A site made of exposed β-strands poses a double chemical problem. Its backbone amides and carbonyls need hydrogen-bond partners, while the side chains around them, some greasy and some charged, each need suitable neighbours. Here the site belongs to an RNA helicase from Endopterygota, possibly a single domain of it, and the binder is a 79-residue minibinder.

Target sequence: MYESETGLNFHELELDDRLLRDIARLGWISPTLVQEKAIPFLLEGKDVLIRARTGSGKTAAFAIPIIQNVLRYKREAEVRETTVLVMAPSQDLCHQIAKVFANLTYSFGPMLRIVDLS

Starting binder sequence: SDDELILVRNFLQVDPDTGETRRAIQVIILPDDDGGKGMPKEVKPRFISDNPDDWDPDRLQVTLRDRDGNVQTVTVDLN

A model of the two together, with the target as the first chain:
Amino acid sequence: MYESETGLNFHELELDDRLLRDIARLGWISPTLVQEKAIPFLLEGKDVLIRARTGSGKTAAFAIPIIQNVLRYKREAEVRETTVLVMAPSQDLCHQIAKVFANLTYSFGPMLRIVDLS
Amino acid sequence: SDDELILVRNFLQVDPDTGETRRAIQVIILPDDDGGKGMPKEVKPRFISDNPDDWDPDRLQVTLRDRDGNVQTVTVDLN
């Protein structure tokens, strides 16, 4: 009947295989509503404003497309680096966000490092 | 108080030393509560937009700052 985005799986988003493996390892089969709405725009490199409640999957809504875009930009000959800055109101939220990024990049091997700037 | 505003911005930067174009992605998370509590102004990132010489061109580096100035970095070598 309709098929706009209600039956979307992460496998249908043309994501890097390692990223998909990590998504599947986390038990994530289908995007939440926020993820479904935001991910396509963010994959296109568009600026997005999201209003979302706790528990809505909002971190993954931006982390998944950011990781994918960084991987894609690396393949472009003129773009050697993409920088990502996340500004959040508390250290606890920063730790939670860092954990989501770490979990989504686990399959990229032991190259993940956390830098202590203390 | 359960709601948060998340702004994701995408822009290009030109490295003044090499002329290389770099992409920058900024995520700003604000609680959806009182007025007057924007992003912490006292956070002074020694980051790409403040000092291009701090860039590491071979890695995905996600830098997270809170309003007290605490910094945590997630780094992945994309090679």

Every structure and outcome here reflects a computational prediction of the interface, and none comes from an experiment. Each round applies its edits to the baseline, the best design so far, and is compared with it. Edits carry forward only when the result becomes the new baseline.

Q: What does p.Arg23Tyr/p.Val62Gln do in round 1?

A: Predicted affinity stays about the same, so the starting design remains the baseline. In binder strand 2, Tyr23 gives up arginine's salt bridge to target Glu76, but keeps the backbone hydrogen bonds and adds packing against target Asn69 and Val70. In strand 4, polar Gln62 loses valine's contacts with target Val84 and Phe101. The pose shifts, and gains may offset losses.

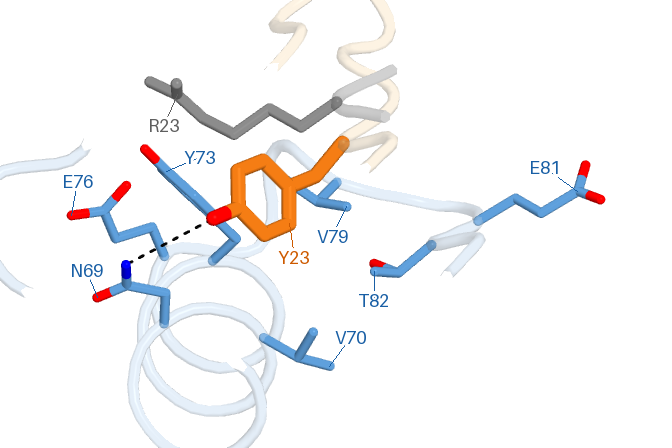
The p.Arg23Tyr edit, with the old side chain gray, the new one orange, and target residues including Asn69, Val70, Tyr73 and Glu76 blue. Each close-up shows one of several predicted models, with close polar atoms joined by dashes; the text follows the consensus of the predictions, so the two can differ.

Q: How does p.Ala24Val fare in round 2?

A: It is predicted to bind better and becomes the baseline. This strand 2 position only grazes target Thr83 with either side chain, so direct contacts do not explain the gain. Valine's preference for β-strands may help. Elsewhere, binder Asn10 trades hydrogen bonds with the backbone of target Gly45 and Lys46 for one with target Tyr73.

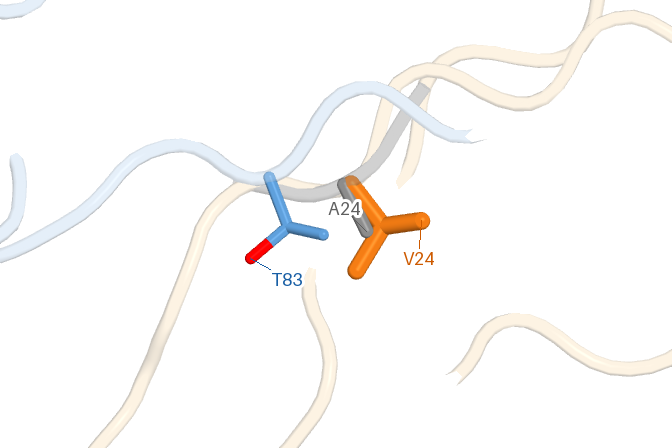
The p.Ala24Val edit beside target Thr83.

Q: Round 3 brings p.Ile29Val. What follows?

A: The design ranks about level, and the baseline stands. One methyl group shorter, this strand 2 residue no longer reaches target Phe62, yet it still pairs with the backbone of target Met87 and rests against target Ala88, Pro89 and Leu93. The remaining contacts appear to suffice.

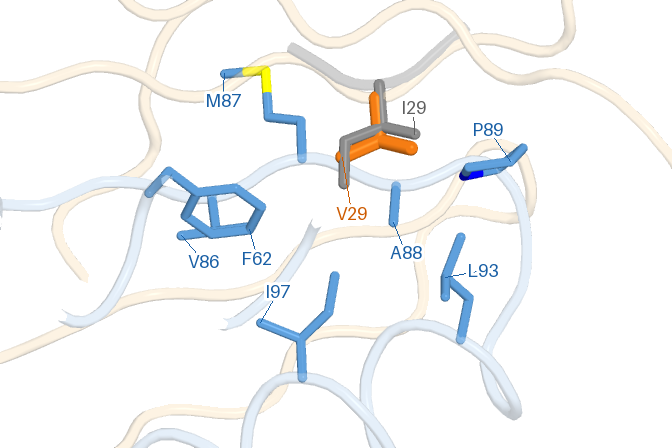
The p.Ile29Val edit among target Phe62, Met87, Ala88, Pro89 and Leu93.

Q: What comes of p.Met39Asp in round 4?

A: There is no clear predicted change, and the edit is dropped. Neither methionine nor aspartate makes lasting contact with the target from this binder loop, which probably explains why a switch from hydrophobic to acidic matters so little.

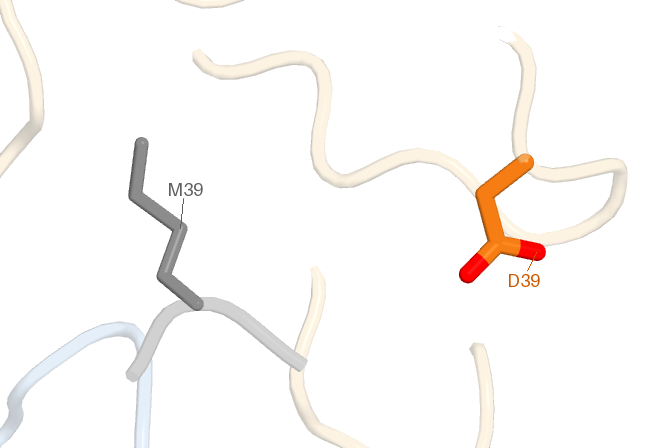
The p.Met39Asp edit, with the old binder laid onto the new pose and no target residue near enough to draw.

Q: Where does p.Arg23Leu/p.Val71Thr leave the design in round 5?

A: Predicted affinity falls sharply, and neither edit is kept. Binder Leu23 still lies against target Tyr73 and Thr82 but cannot form the salt bridge that arginine makes with target Glu78 in this baseline. In strand 5, Thr71 retains valine's backbone pairing and packing with target Leu117, while bringing a hydroxyl to a greasy contact. Binder Asn10 also loses its bond to target Tyr73.

Lost charge alone is a doubtful explanation, since tyrosine was tolerated at binder position 23 in round 1. Perhaps the ring compensates through wider packing where leucine cannot, but either edit could be responsible.

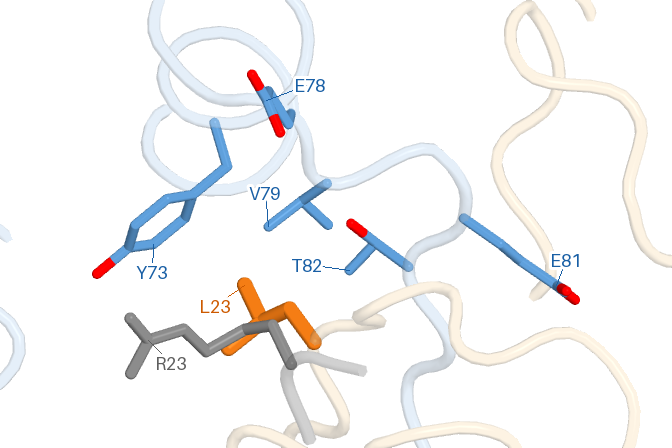
The p.Arg23Leu edit near target Tyr73, Glu78 and Thr82.

Q: What is the effect of p.Asp3Trp in round 6?

A: The two designs are comparable by the score, so Asp3 stays in the binder. In strand 1, tryptophan lies along target Arg51, Ala52 and Arg53, just as aspartate does. The much larger ring finds no new partner, suggesting that bulk has little to offer here.

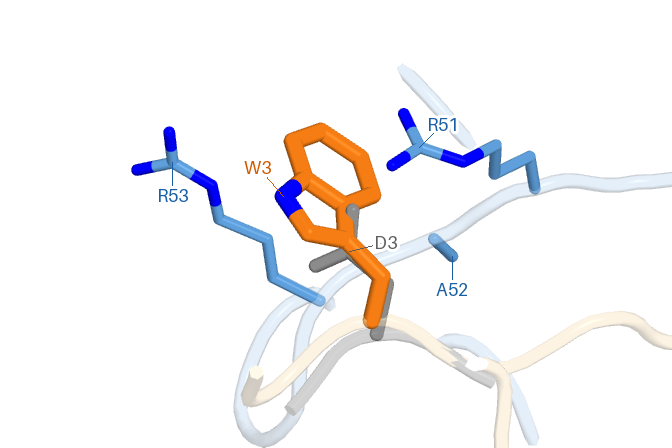
The p.Asp3Trp edit alongside target Arg51, Ala52 and Arg53.

Q: How does p.Arg9Leu/p.Asp32Ser compare with the baseline in round 7?

A: It ranks worse and is set aside. Leu9 in binder strand 1 still touches target Asp47, but offers that acid no positive charge. In a binder loop, Ser32 loses aspartate's salt bridge to target Arg51. Both edits remove charge complementarity, a plausible cause, though their shares cannot be separated.

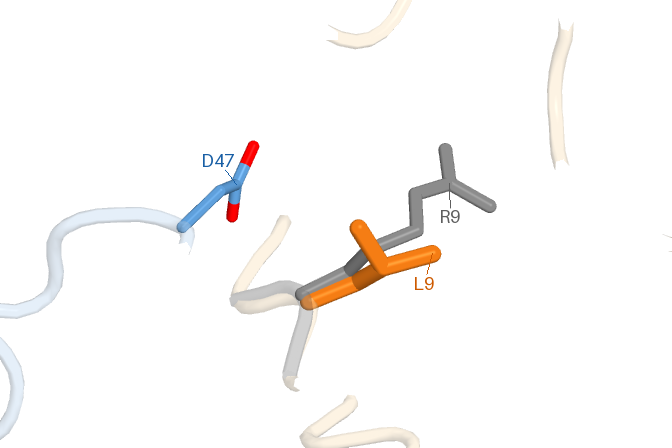
The p.Arg9Leu edit next to target Asp47.

Q: Round 8 tries p.Glu4Tyr/p.Pro45Ala. What happens?

A: The result is a predicted loss, leaving the baseline in place. In binder strand 1, Tyr4 keeps the backbone bond to target Ala52 but exchanges the salt bridge with target Lys58 for packing against target Thr54 and Leu93. In strand 3, Ala45 loses proline's faint touch on target Leu85, and the pose moves. The missing ion pair may be the cost, although removing a rigid proline could also matter.

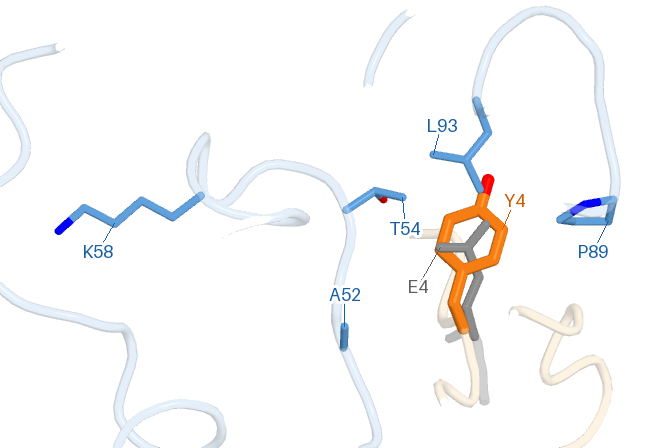
The p.Glu4Tyr edit with target Ala52, Thr54, Lys58 and Leu93.

Q: What does round 9 show for p.Arg65Leu?

A: Predicted affinity holds roughly steady, and the edit is not retained. This strand 4 position keeps its backbone hydrogen bonds with target Val86 and Ala88, which need no particular side chain. Leucine adds a hydrophobic contact with target Met87, to no evident benefit.

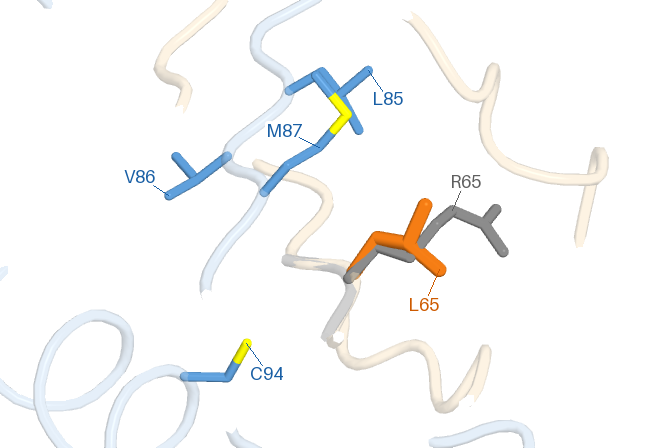
The p.Arg65Leu edit near target Leu85, Val86 and Met87.

Q: How does the design respond to p.Trp55Ile in round 10?

A: It ranks much as before, and the baseline is unchanged. The binder's loop tryptophan leans on target Glu81, whereas the smaller isoleucine has no consistent partner. That contact between a ring and a charged residue seems to contribute little.

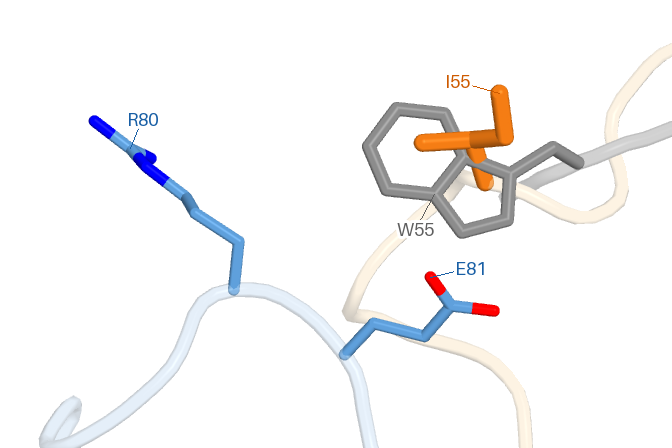
The p.Trp55Ile edit beside target Arg80 and Glu81.

Q: What comes of p.Glu4Asp/p.Gln26Ile in round 11?

A: Predicted affinity rises sharply, and both edits join Val24 in the new baseline. Binder Asp4 keeps the backbone bond to target Ala52 and the salt bridge to target Lys58, though its shorter chain no longer packs along the lysine. In strand 2, Ile26 only brushes target Leu85 and Met87, where glutamine packed against the methionine.

The pose shifts: binder Val8 now packs against target Val48, and binder Asn10 leaves target Tyr73 for the backbone of Gly45 and Lys46. A less flexible acid and a strand-favoring isoleucine might seat the paired strands better, but the local contacts do not explain so large a gain, and neither edit is tested alone.

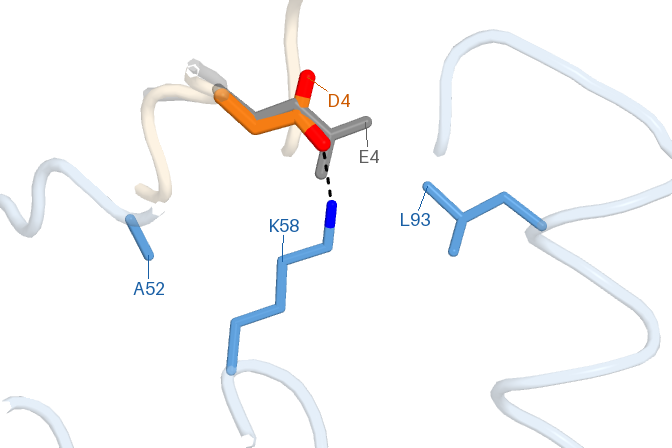
The p.Glu4Asp edit with target Ala52, Lys58 and Leu93.

Q: Round 12 applies p.Asp2Glu/p.Val74Tyr. How does it rank?

A: It is about even with the baseline, which stays. Binder loop position 2 remains acidic and only skims target Arg53 and Thr54. In strand 5, Tyr74 preserves valine's contacts with target Met87 and Val115 and extends to Leu117. There appears to be room for a ring, but no clear reward.

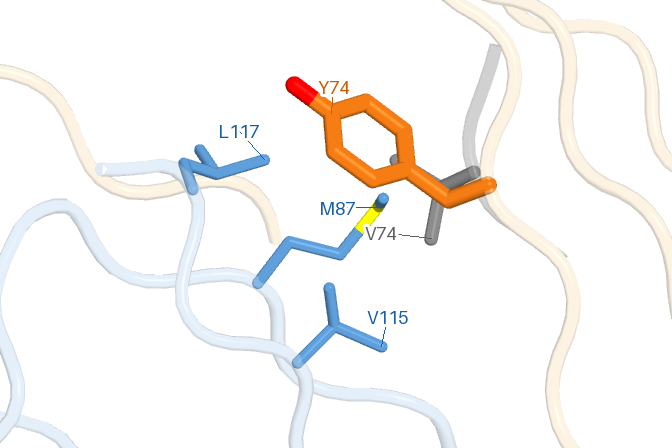
The p.Val74Tyr edit against target Met87, Val115 and Leu117.

Q: What does p.Arg22Tyr/p.Asn79Gln do in round 13?

A: The design is predicted to bind about as well, and neither edit carries forward. Tyr22 in binder strand 2 contacts target Arg80 as well as Glu81, while binder Asp56 loses its salt bridge to that arginine, possibly an even trade. At the binder's C-terminus, residue 79 hardly meets target Arg113 with either amide.

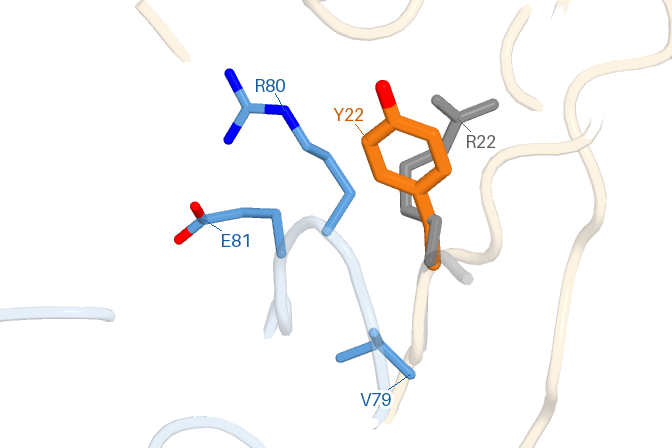
The p.Arg22Tyr edit near target Val79, Arg80 and Glu81.

Q: How does p.Asp2Ile/p.Val27Ser fare in round 14?

A: Neither a predicted gain nor a loss emerges, so the baseline holds. Binder Ile2 loses an already marginal contact. In strand 2, Ser27 still sits against target Phe62 and Val86 and pairs with the backbone of target Leu85 and Met87. A hydroxyl in such hydrophobic company is often costly, but the preserved strand pairing may count for more.

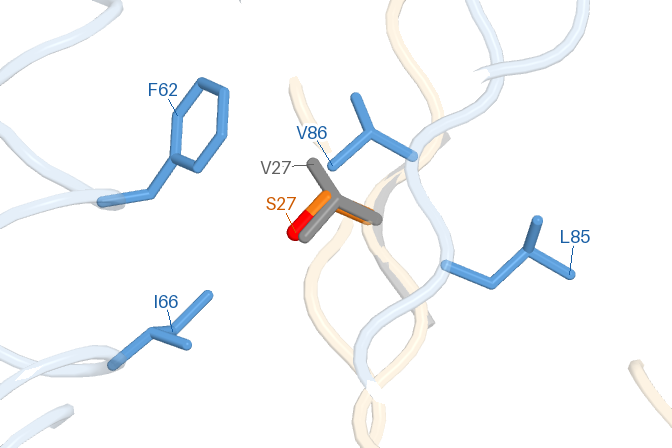
The p.Val27Ser edit among target Phe62, Ile66, Leu85 and Val86.

Q: What follows from p.Asp3Val/p.Leu7Arg in round 15?

A: Predicted affinity is essentially unchanged, and both strand 1 edits are dropped. Binder Val3 keeps contact with target Arg51 but not Ala52 or Arg53. Binder Arg7 replaces leucine's packing against target Leu49 with a salt bridge to target Asp47. The new ion pair may simply balance the lost packing.

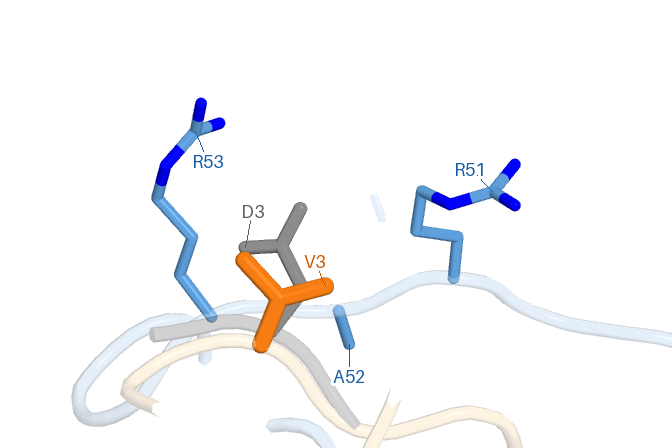
The p.Asp3Val edit alongside target Arg51, Ala52 and Arg53.

Q: Round 16 introduces p.Glu20Leu/p.Asp32Pro. What is the result?

A: The design is inferior by the score and is discarded. Leu20 in binder strand 2 touches target Glu78 and Arg80 but forfeits glutamate's salt bridge to the arginine, and binder Asp56 loses its own as well. Binder Pro32 gives up the bridge to target Arg51 and may constrain its loop. As in round 7, removing Asp32 from the binder accompanies a predicted loss, though again with another edit present.

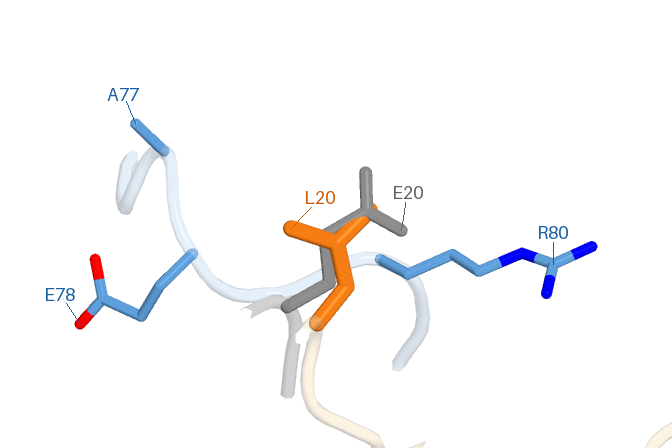
The p.Glu20Leu edit near target Ala77, Glu78 and Arg80.

Q: Where does p.Val8Ala/p.Leu60Met leave the design in round 17?

A: It is predicted to bind worse, so the baseline is kept. In binder strand 1, Ala8 maintains the backbone pairing with target Val48 but loses side-chain packing against that residue and Leu42. In strand 4, Met60 makes firmer contact with target Leu85. An underfilled hydrophobic patch is a likely cause, although the edits are not separated, and binder Thr21 and Asp56 also lose bonds to target Glu78 and Arg80, respectively.

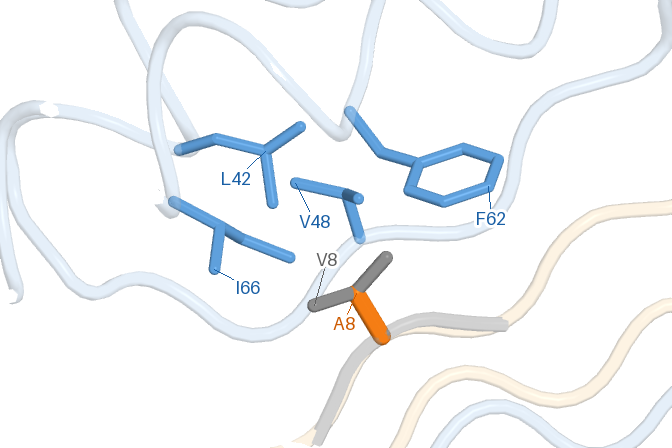
The p.Val8Ala edit among target Leu42, Val48, Phe62 and Ile66.

The best design overall comes from round 11 and carries p.Glu4Asp/p.Ala24Val/p.Gln26Ile. It ranks far better than the start, and its interface is predicted with confidence.

Final binder sequence: SDDDLILVRNFLQVDPDTGETRRVIIVIILPDDDGGKGMPKEVKPRFISDNPDDWDPDRLQVTLRDRDGNVQTVTVDLN

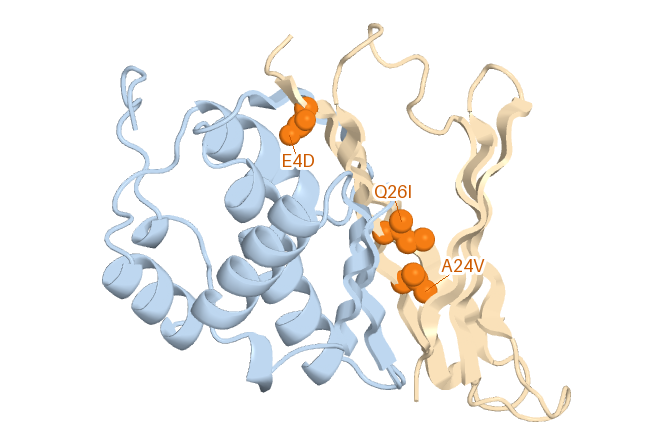
The whole final complex, with the target pale blue, the binder pale orange and the side chains that differ from the start as orange spheres.

For this target, the predictions favor a binder built on backbone pairing. Binder positions 4, 6 and 8 pair with target Ala52, Ile50 and Val48, while binder positions 23, 25, 27 and 29 follow the target strand from Glu81 to Met87. Hydrophobic side chains cover these seams: binder Val8 meets target Leu42 and Val48, binder Ile25 meets target Ile66, and binder Ile6, Val27 and Ile29 gather around target Phe62. Both predicted gains include a β-branched residue at a lightly contacting strand position, binder 24 or 26, although only Val24 is tested alone.

Around this core, the favored design matches charges, with binder Asp4 facing target Lys58, Asp32 facing target Arg51, Arg9 facing target Asp47, and Glu20 and Asp56 facing target Arg80. Binder position 23 accepts arginine or tyrosine. The edits to avoid, each implicated only as part of a pair, are those that neutralize binder positions 4, 9, 20 or 32, shrink position 8, or put leucine at 23. Binder positions 2, 3, 39 and 55 tolerate the substitutions tried, and extra packing at 65 or 74 brings no predicted gain.